Minibinder variants against Idiomarina loihiensis hydroxyacylglutathione hydrolase

The target is hydroxyacylglutathione hydrolase from Idiomarina loihiensis. The site is a mostly helical surface toward its C-terminal end, and the binder is a 90-residue helical minibinder.

Target sequence: MRVHAIEAFDDNYIWAIETNDKDKVIIVDPGEAQPVQQWLEQNSKSIETILVTHHHYDHTGGIAELIEQSPCPVIGPENPEIKTLTKTVTEGDELTVGGIQWQVLTTPGHTLDHISFYTPGFLFCGDTLFSGGCGRMFEGTPEQFTQSLLKLRKLPGETRVFCAHEYTQANVNFALKVEPENAVLQSYAEKVRMLREQEQITLPSTLQLELAINPFLRFDQKSVIAAANKHAESVKNSPEDVFYTIRQWKDNA

Starting binder: SEESKKLKEILLEIINEFRPIFKEIMKSDDEDSRNFGLIMWLGADFLEVLFVRSDKEFTLDSIDEVIKFTDEFMKKREKKYIKYLKKLLQ

Here is the predicted structure of the unmutated complex.
């Protein structure tokens, strides 16, 4: 299964997933129609299905124009703000599109409606999980976000992580403040800096790498707990308290 | 140049001969061993980015740069490599 990055806005990724029909792709989170239309024409492809992780405009804003020109199913979470949906899905639903069997995972935290799409080897997690980071907590609670991240953390380590933004350099810069002696993180930060200096994308990542470097997946690690306690000048031991401390630290950094 | 392109392909083949070894180490039950495998994999990625996917011409003199980078990468992480290697040999 091949996955292509389509860049949109300043830092969004729209993912194009090849299907069992070589002429058709699945499009994930098309916030902007024109980059998708251009990519489709250049590659002689058409849209089989649109998948949506959550309601934010930078993930949905191109859908209406795309389906007006080429009608197709639009599948995502139940949310009245996503007026273009043709089908809603939630946790426990099995979904077959493009000859691929998808598991739908609810991953609230960034937003309440957020879902992620998983198939063996591939995770499309929108704004829940980034490389080196996680989404800002606009609508959810620390408890919800922590449970969402724990759910994703249980997936096989070889799972490739296709998140929606190129935030990796800023994220690893912050992660180094949390775990300055983490050798895997130091090495990854060097790779990310080089990639970004050459204007190359840093995605996909893998869950195994993220478990080794991402403080928002490492909230049960001694080094992350210690960093959170030092920053808060208090004792934080629960996963959600450590997560929230790290999230607030990054938000105010 | 075509000569540079061929040399880059040879380097990539060498890098890819080692990647399966690192990937196997990354499957270890031991966290220190998995992290060692990850660091070695990232080192291979670094070599690929710097010398294979770069627009710079790759010449026979570039081989000295590859060796120098590899030595600096390993030396910078020497204590951690020795610790991880001891665990791999258990």
């Amino acid at each position: 299964m091949r996955v292509h990055a389509i860049e949109a806005f300043d830092d969004n990724y729209i993912w194009a997933i090849e299907t069992n029909d070589k002429d058709k792709v699945i499009i994930v989170d098309p916030g902007e129609a024109q980059p998708v239309q251009q990519w489709l024409e250049q590659n002689s492809k058409s849209i089989e299905t649109i998948l949506v992780t959550h309601h934010h405009y930078d993930h949905t804003g191109g859908i209406a124009e795309l389906i007006e020109q080429s009608p197709c199913p639009v599948i995502g979470p139940e949310n009245p703000e996503i007026k273009t949906l043709t089908k809603t899905v939630t946790e426990g639903d099995e979904l077959t599109v493009g000859g691929i069997q998808w598991q739908v995972l609810t991953t609230p935290g960034h937003t309440l409606d957020h879902i992620s799409f998983y198939t063996p080897g591939f995770l499309f997690c929108g704004d829940t999980l980034f490389s080196g980071g996680c989404g800002r907590m606009f609508e959810g609670t620390p408890e919800q976000f922590t449970q969402s991240l724990l759910k994703l953390r249980k997936l096989p380590g070889e799972t490739r992580v296709f998140c929606a933004h190129e935030y990796t350099q800023a994220n690893v810069n912050f992660a180094l403040k949390v775990e300055p002696e983490n050798a895997v993180l130091q090495s990854y930060a060097e790779k990310v800096r080089m990639l970004r200096e050459q204007e190359q994308i840093t995605l996909p990542s893998t869950l195994q790498l993220e478990l080794a470097i991402n403080p928002f997946l490492r909230f049960d690690q001694k080094s992350v707990i210690a960093a959170a306690n030092k920053h808060a000048e208090s004792v934080k031991n629960s996963p959600e308290d450590v997560f929230y401390t790290i999230r607030q630290w990054k938000d105010n950094a | 140049s075509e000569e540079s392109k061929k040399l880059k392909e040879i380097l990539l083949e060498i890098i890819n001969e080692f990647r399966p070894i690192f990937k196997e180490i990354m499957k270890s039950d031991d966290e220190d061993s998995r992290n060692f495998g990850l660091i070695m994999w990232l080192g291979a990625d670094f070599l690929e980015v710097l010398f294979v996917r770069s627009d710079k011409e790759f010449t026979l003199d570039s081989i000295d740069e590859v060796i120098k980078f590899t030595d600096e990468f390993m030396k910078k992480r020497e204590k951690k490599y020795i610790k991880y290697l001891k665990k791999l040999l258990q």

The site takes in the target helix from Ala183 to Gln198, the loop residue Gln200, and a second helix bearing Gln208, Leu209 and Ala212. All structures and changes in binding here come from computation, not measurement. Each candidate is built on and compared with the baseline, meaning the best design so far.

1. The mutation is Arg77 to Tyr, in binder helix 3. The arginine hydrogen-bonds to target Ser187 and forms a salt bridge with Glu190. The predicted verdict is stabilizing for binding, and Tyr77 joins the baseline. The tyrosine only grazes target Ala183 and Ser187, so the contacts do not explain the gain. An aromatic ring may suit these small residues better than a long, charged side chain.

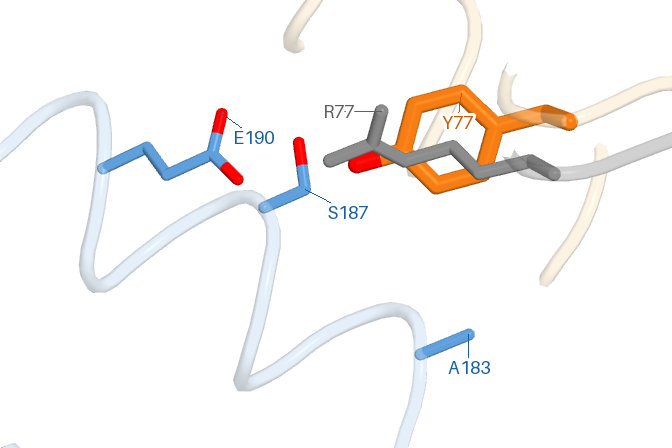
Arg77 to Tyr, with the old side chain in gray, the new one in orange, and target Ala183, Ser187 and Glu190 in blue. Here and below, any dashes link polar atoms that lie close in one sampled model; the text goes by what most predictions agree on, which may be fewer bonds.

2. Lys80 to Glu reverses a charge in binder helix 3, where the lysine has no lasting contact with the target. The mutation is expected to strengthen the complex and is carried forward. Glu80 rests against target Ala183, while binder Tyr77 now settles onto Ala183 and Ser187 and hydrogen-bonds to the Ser187 backbone. No new salt bridge appears, so the benefit may come from better seating of helix 3.

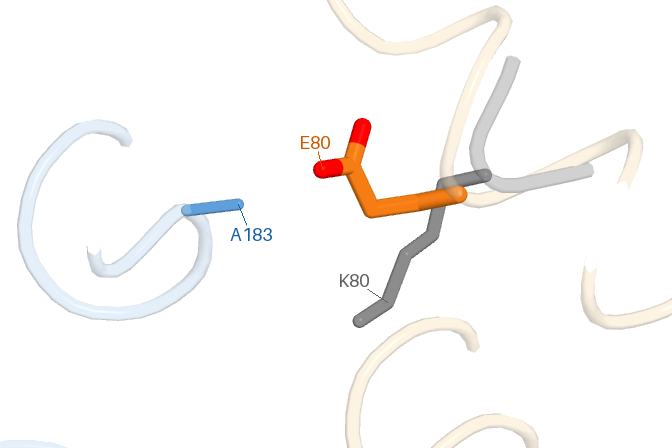
Lys80 to Glu, shown with target Ala183.

3. Asn35 to Val replaces a polar residue of binder helix 2 that lies against target Val184. Relative to the baseline, this candidate is predicted to be a much poorer binder, and Asn35 stays. Valine touches the same target residue, leaving the loss unexplained by contacts. Its branching close to the backbone may fit poorly at this point in the helix.

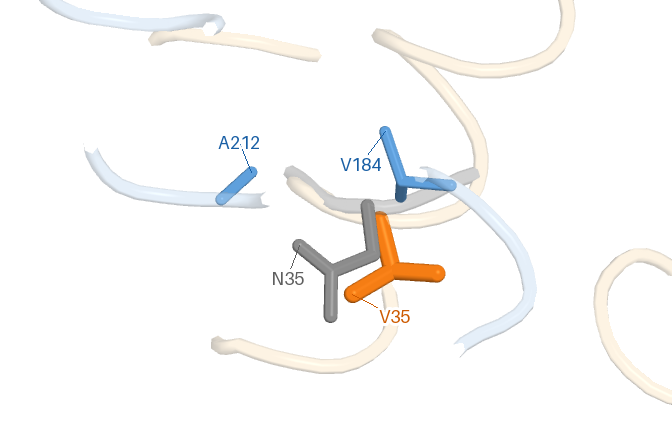
Asn35 to Val, shown with target Val184 and Ala212.

4. Leu38 to Phe enlarges a residue of binder helix 2 that nestles among target Val184, Gln208 and Leu209. In the model, this greatly hinders binding, so Leu38 is kept. The ring retains those neighbours and reaches target Ala212, but Met26 in binder helix 1 loses its packing against target Gln208. The extra bulk probably disturbs the surrounding fit.

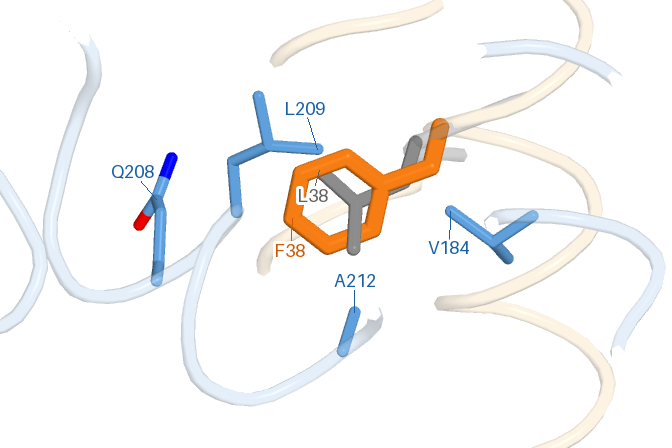
Leu38 to Phe, shown with target Val184, Gln208, Leu209 and Ala212.

5. Phe46 to Gln removes a ring in binder helix 2 that lies across target Glu190, Lys191 and Met194. Swapped into the baseline, the change greatly boosts predicted binding and is adopted. Glutamine keeps that packing and adds hydrogen bonds to the backbone and side chain of target Ser187. Elsewhere, binder Leu42 gains contact with target Leu209, and binder Lys76 loses a salt bridge to target Glu190. A slim amide likely suits this partly polar patch better than a ring does.

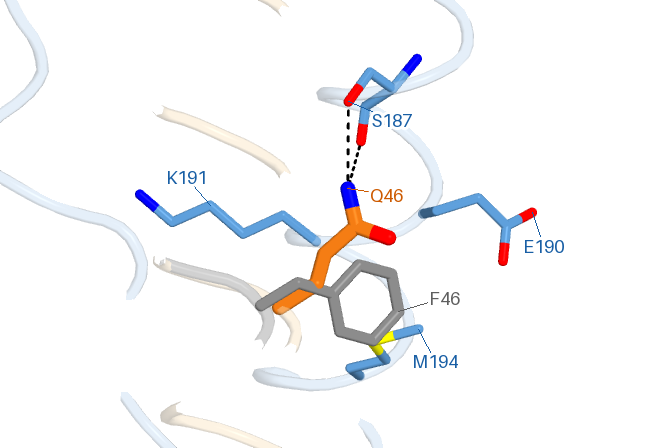
Phe46 to Gln, shown with target Ser187, Glu190, Lys191 and Met194.

6. Leu50 to Met alters a residue of binder helix 2 that leans on target Met194. Introducing it keeps the predicted affinity about the same, and the baseline stands. Methionine meets the same partner, which suggests that either hydrophobic side chain can supply this contact.

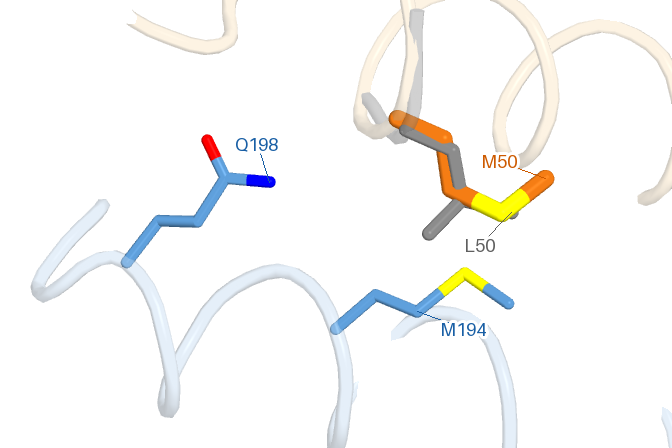
Leu50 to Met, shown with target Met194 and Gln198.

7. The mutation is Phe69 to Leu, in binder helix 3, where the ring just brushes target Met194. The computed verdict is neutral for binding, and Phe69 remains. Leucine makes no persistent contact with the target, so the original touch probably contributes little.

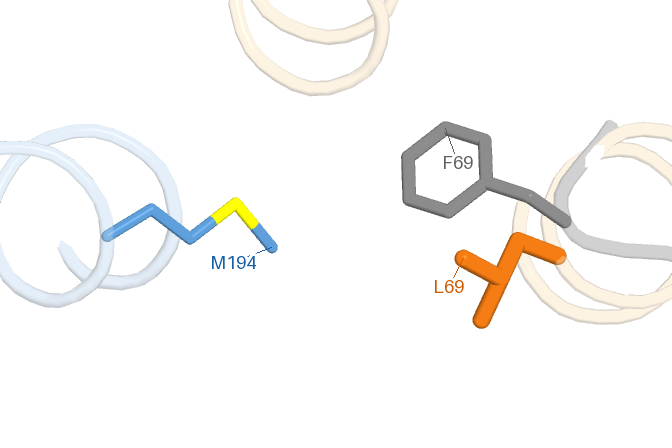
Phe69 to Leu, shown with target Met194.

8. Gln46 to Tyr replaces the amide in binder helix 2 that hydrogen-bonds to target Ser187 and contacts Glu190, Lys191 and Met194. It is expected to weaken the complex, so Gln46 stays. Tyrosine preserves the packing but trades both Ser187 bonds for one to target Arg193. Binder Ile39 also gains contact with target Ser187, and binder Lys76 regains its salt bridge to target Glu190. With both phenylalanine and tyrosine ranking below glutamine, the position seems to prefer a slender polar group that can bond to Ser187.

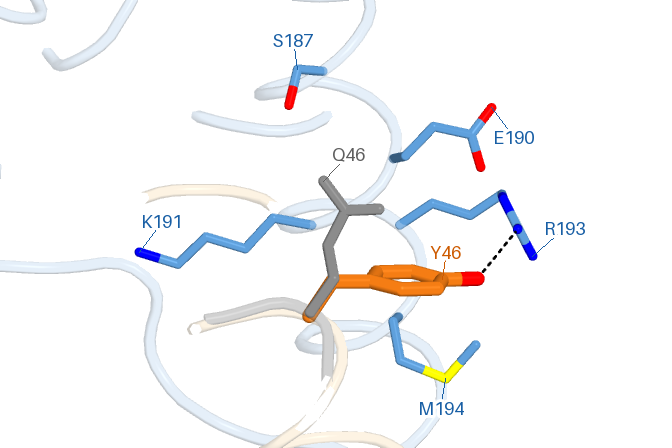
Gln46 to Tyr, shown with target Ser187, Glu190, Lys191, Arg193 and Met194.

9. Tyr77 to Phe removes a hydroxyl in binder helix 3. The tyrosine covers target Ala183 and Ser187 and hydrogen-bonds to the Ser187 backbone. Relative to the baseline, the candidate is modelled as an equivalent binder, and Tyr77 is retained. Phenylalanine loses the bond, keeps the packing and adds contact with target Gln186. The ring may matter more than the hydroxyl, or the added packing may offset the lost bond.

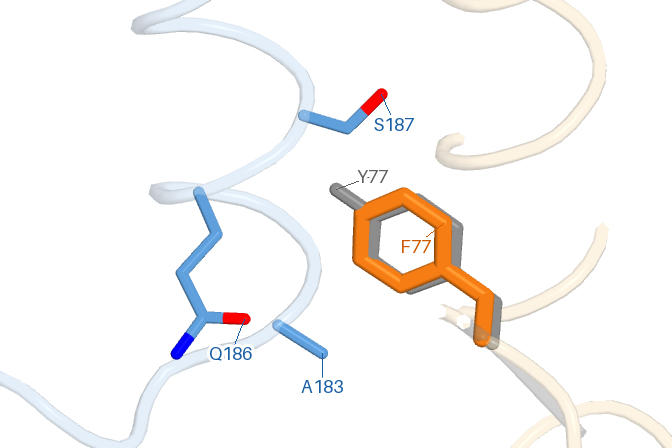
Tyr77 to Phe, shown with target Ala183, Gln186 and Ser187.

10. Arg53 to Gly removes a side chain in binder helix 2 that touches and hydrogen-bonds to target Gln200. For this binder, the mutation is predicted to be binding-neutral, and it is not carried forward. Glycine has only faint contact with target Gln198 and Gln200. The arginine's bond to this loop therefore seems dispensable, perhaps because water can satisfy the same groups.

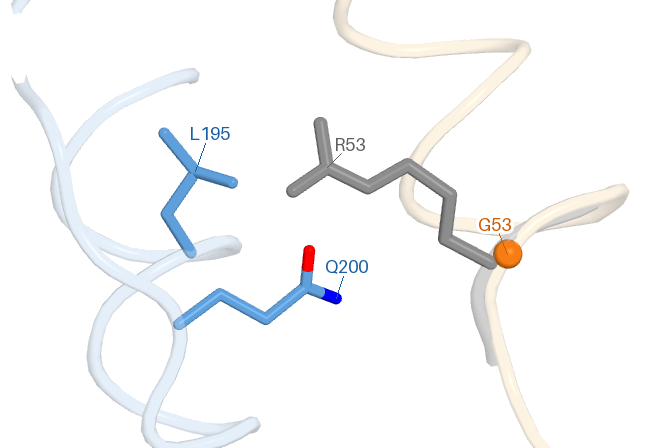
Arg53 to Gly, shown with target Leu195 and Gln200.

11. Leu42 to Asn puts an amide in binder helix 2 where leucine meets target Ser187, Tyr188 and Leu209. Swapped into the baseline, it does not appreciably alter computed binding, and Leu42 stays. Asparagine still lies against Ser187 and Tyr188 but no longer reaches Leu209. It hydrogen-bonds to the Ser187 side chain, while binder Gln46 loses its own bond to that group. The gains and losses plausibly cancel.

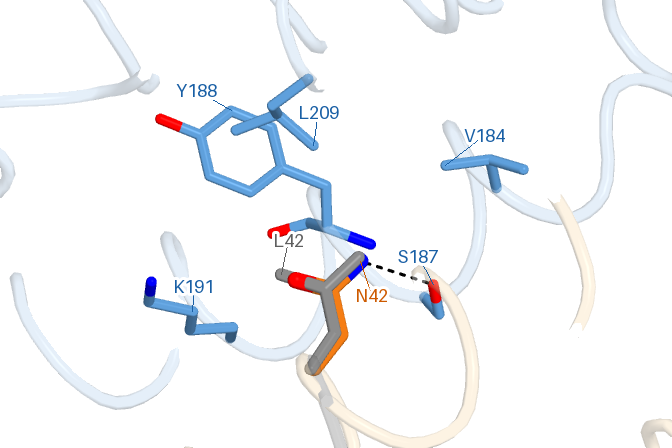
Leu42 to Asn, shown with target Val184, Ser187, Tyr188, Lys191 and Leu209.

12. Arg53 to Lys keeps the positive charge in binder helix 2, where arginine contacts target Gln200 and hydrogen-bonds to it. Introducing lysine leaves the expected affinity about level, so the baseline is unchanged. Lysine lies against Gln200 without the hydrogen bond. As with glycine, this suggests that the bond adds little.

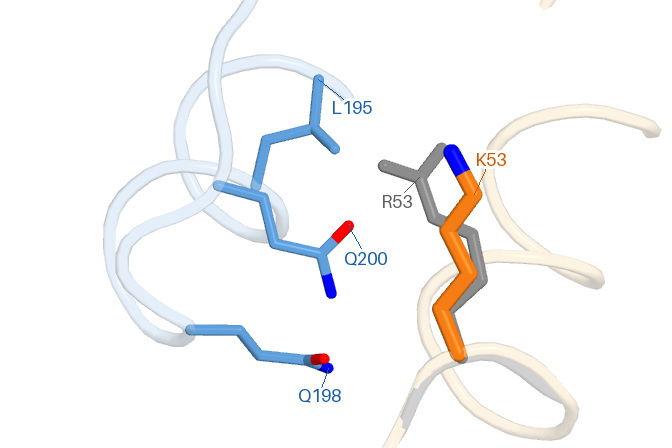
Arg53 to Lys, shown with target Leu195, Gln198 and Gln200.

13. The mutation is Ile39 to Val, shortening a residue of binder helix 2 that sits on target Ala183 and Val184. The predicted verdict is neutral for binding, and Ile39 is kept. Valine holds both contacts, although binder Leu38 loses touch with target Leu209. The smaller side chain apparently covers this hydrophobic spot well enough.

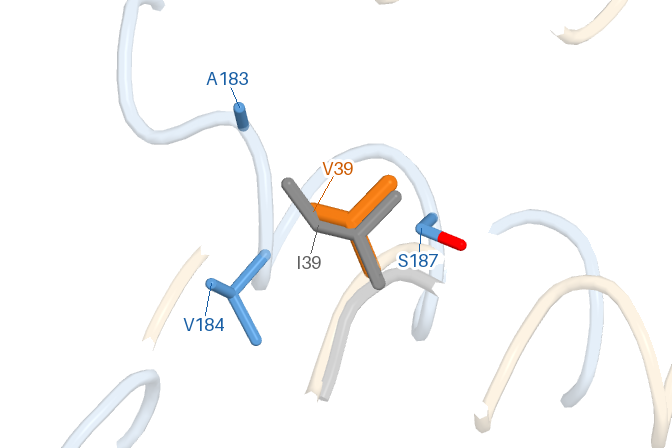
Ile39 to Val, shown with target Ala183, Val184 and Ser187.

14. Arg34 to Ile replaces a charged residue of binder helix 2 that scarcely reaches target Gln208. It is expected to leave the strength of the complex essentially unchanged, and Arg34 remains. Isoleucine makes fuller contact with Gln208, but binder Leu38 and Leu42 both lose their packing against target Leu209. One effect may offset the other.

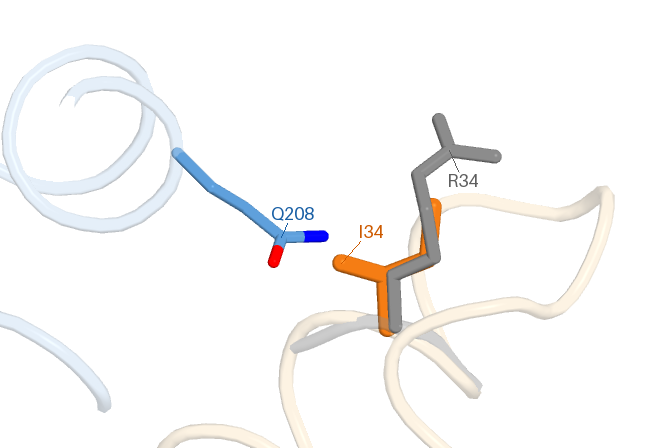
Arg34 to Ile, shown with target Gln208.

The best design overall is candidate 5, which carries Arg77 to Tyr, Lys80 to Glu and Phe46 to Gln. It is predicted to bind far better than the start, and its interface is modelled with confidence.

Final binder: SEESKKLKEILLEIINEFRPIFKEIMKSDDEDSRNFGLIMWLGADQLEVLFVRSDKEFTLDSIDEVIKFTDEFMKKYEKEYIKYLKKLLQ

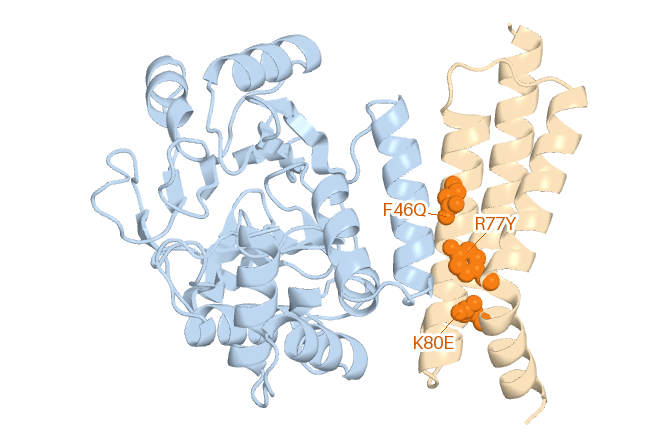
The whole final complex, with the target in pale blue, the binder in pale orange, and side chains that differ from the start as orange spheres.

Against this target, the predictions favor an interface carried by binder helix 2. Position 46 does best with a slender polar side chain, glutamine, that bonds to target Ser187 while lying along Glu190, Lys191 and Met194. Around target Val184, the favored binder residues are Asn35 and Leu38, with isoleucine or valine at 39. Helix 3 adds an aromatic ring at 77 and glutamate at 80, both against target Ala183. Binder Met26 meets target Gln208, binder Asp45 forms a salt bridge with target Lys191, and binder Val49 covers target Met194 and Leu195, though no candidate varies these three.

Binder positions 34, 42, 50, 53 and 69 tolerate the replacements tried, with no predicted gain. The predictions argue against valine at 35, phenylalanine at 38, and phenylalanine or tyrosine at 46, even where the larger residue reaches a new partner on the target.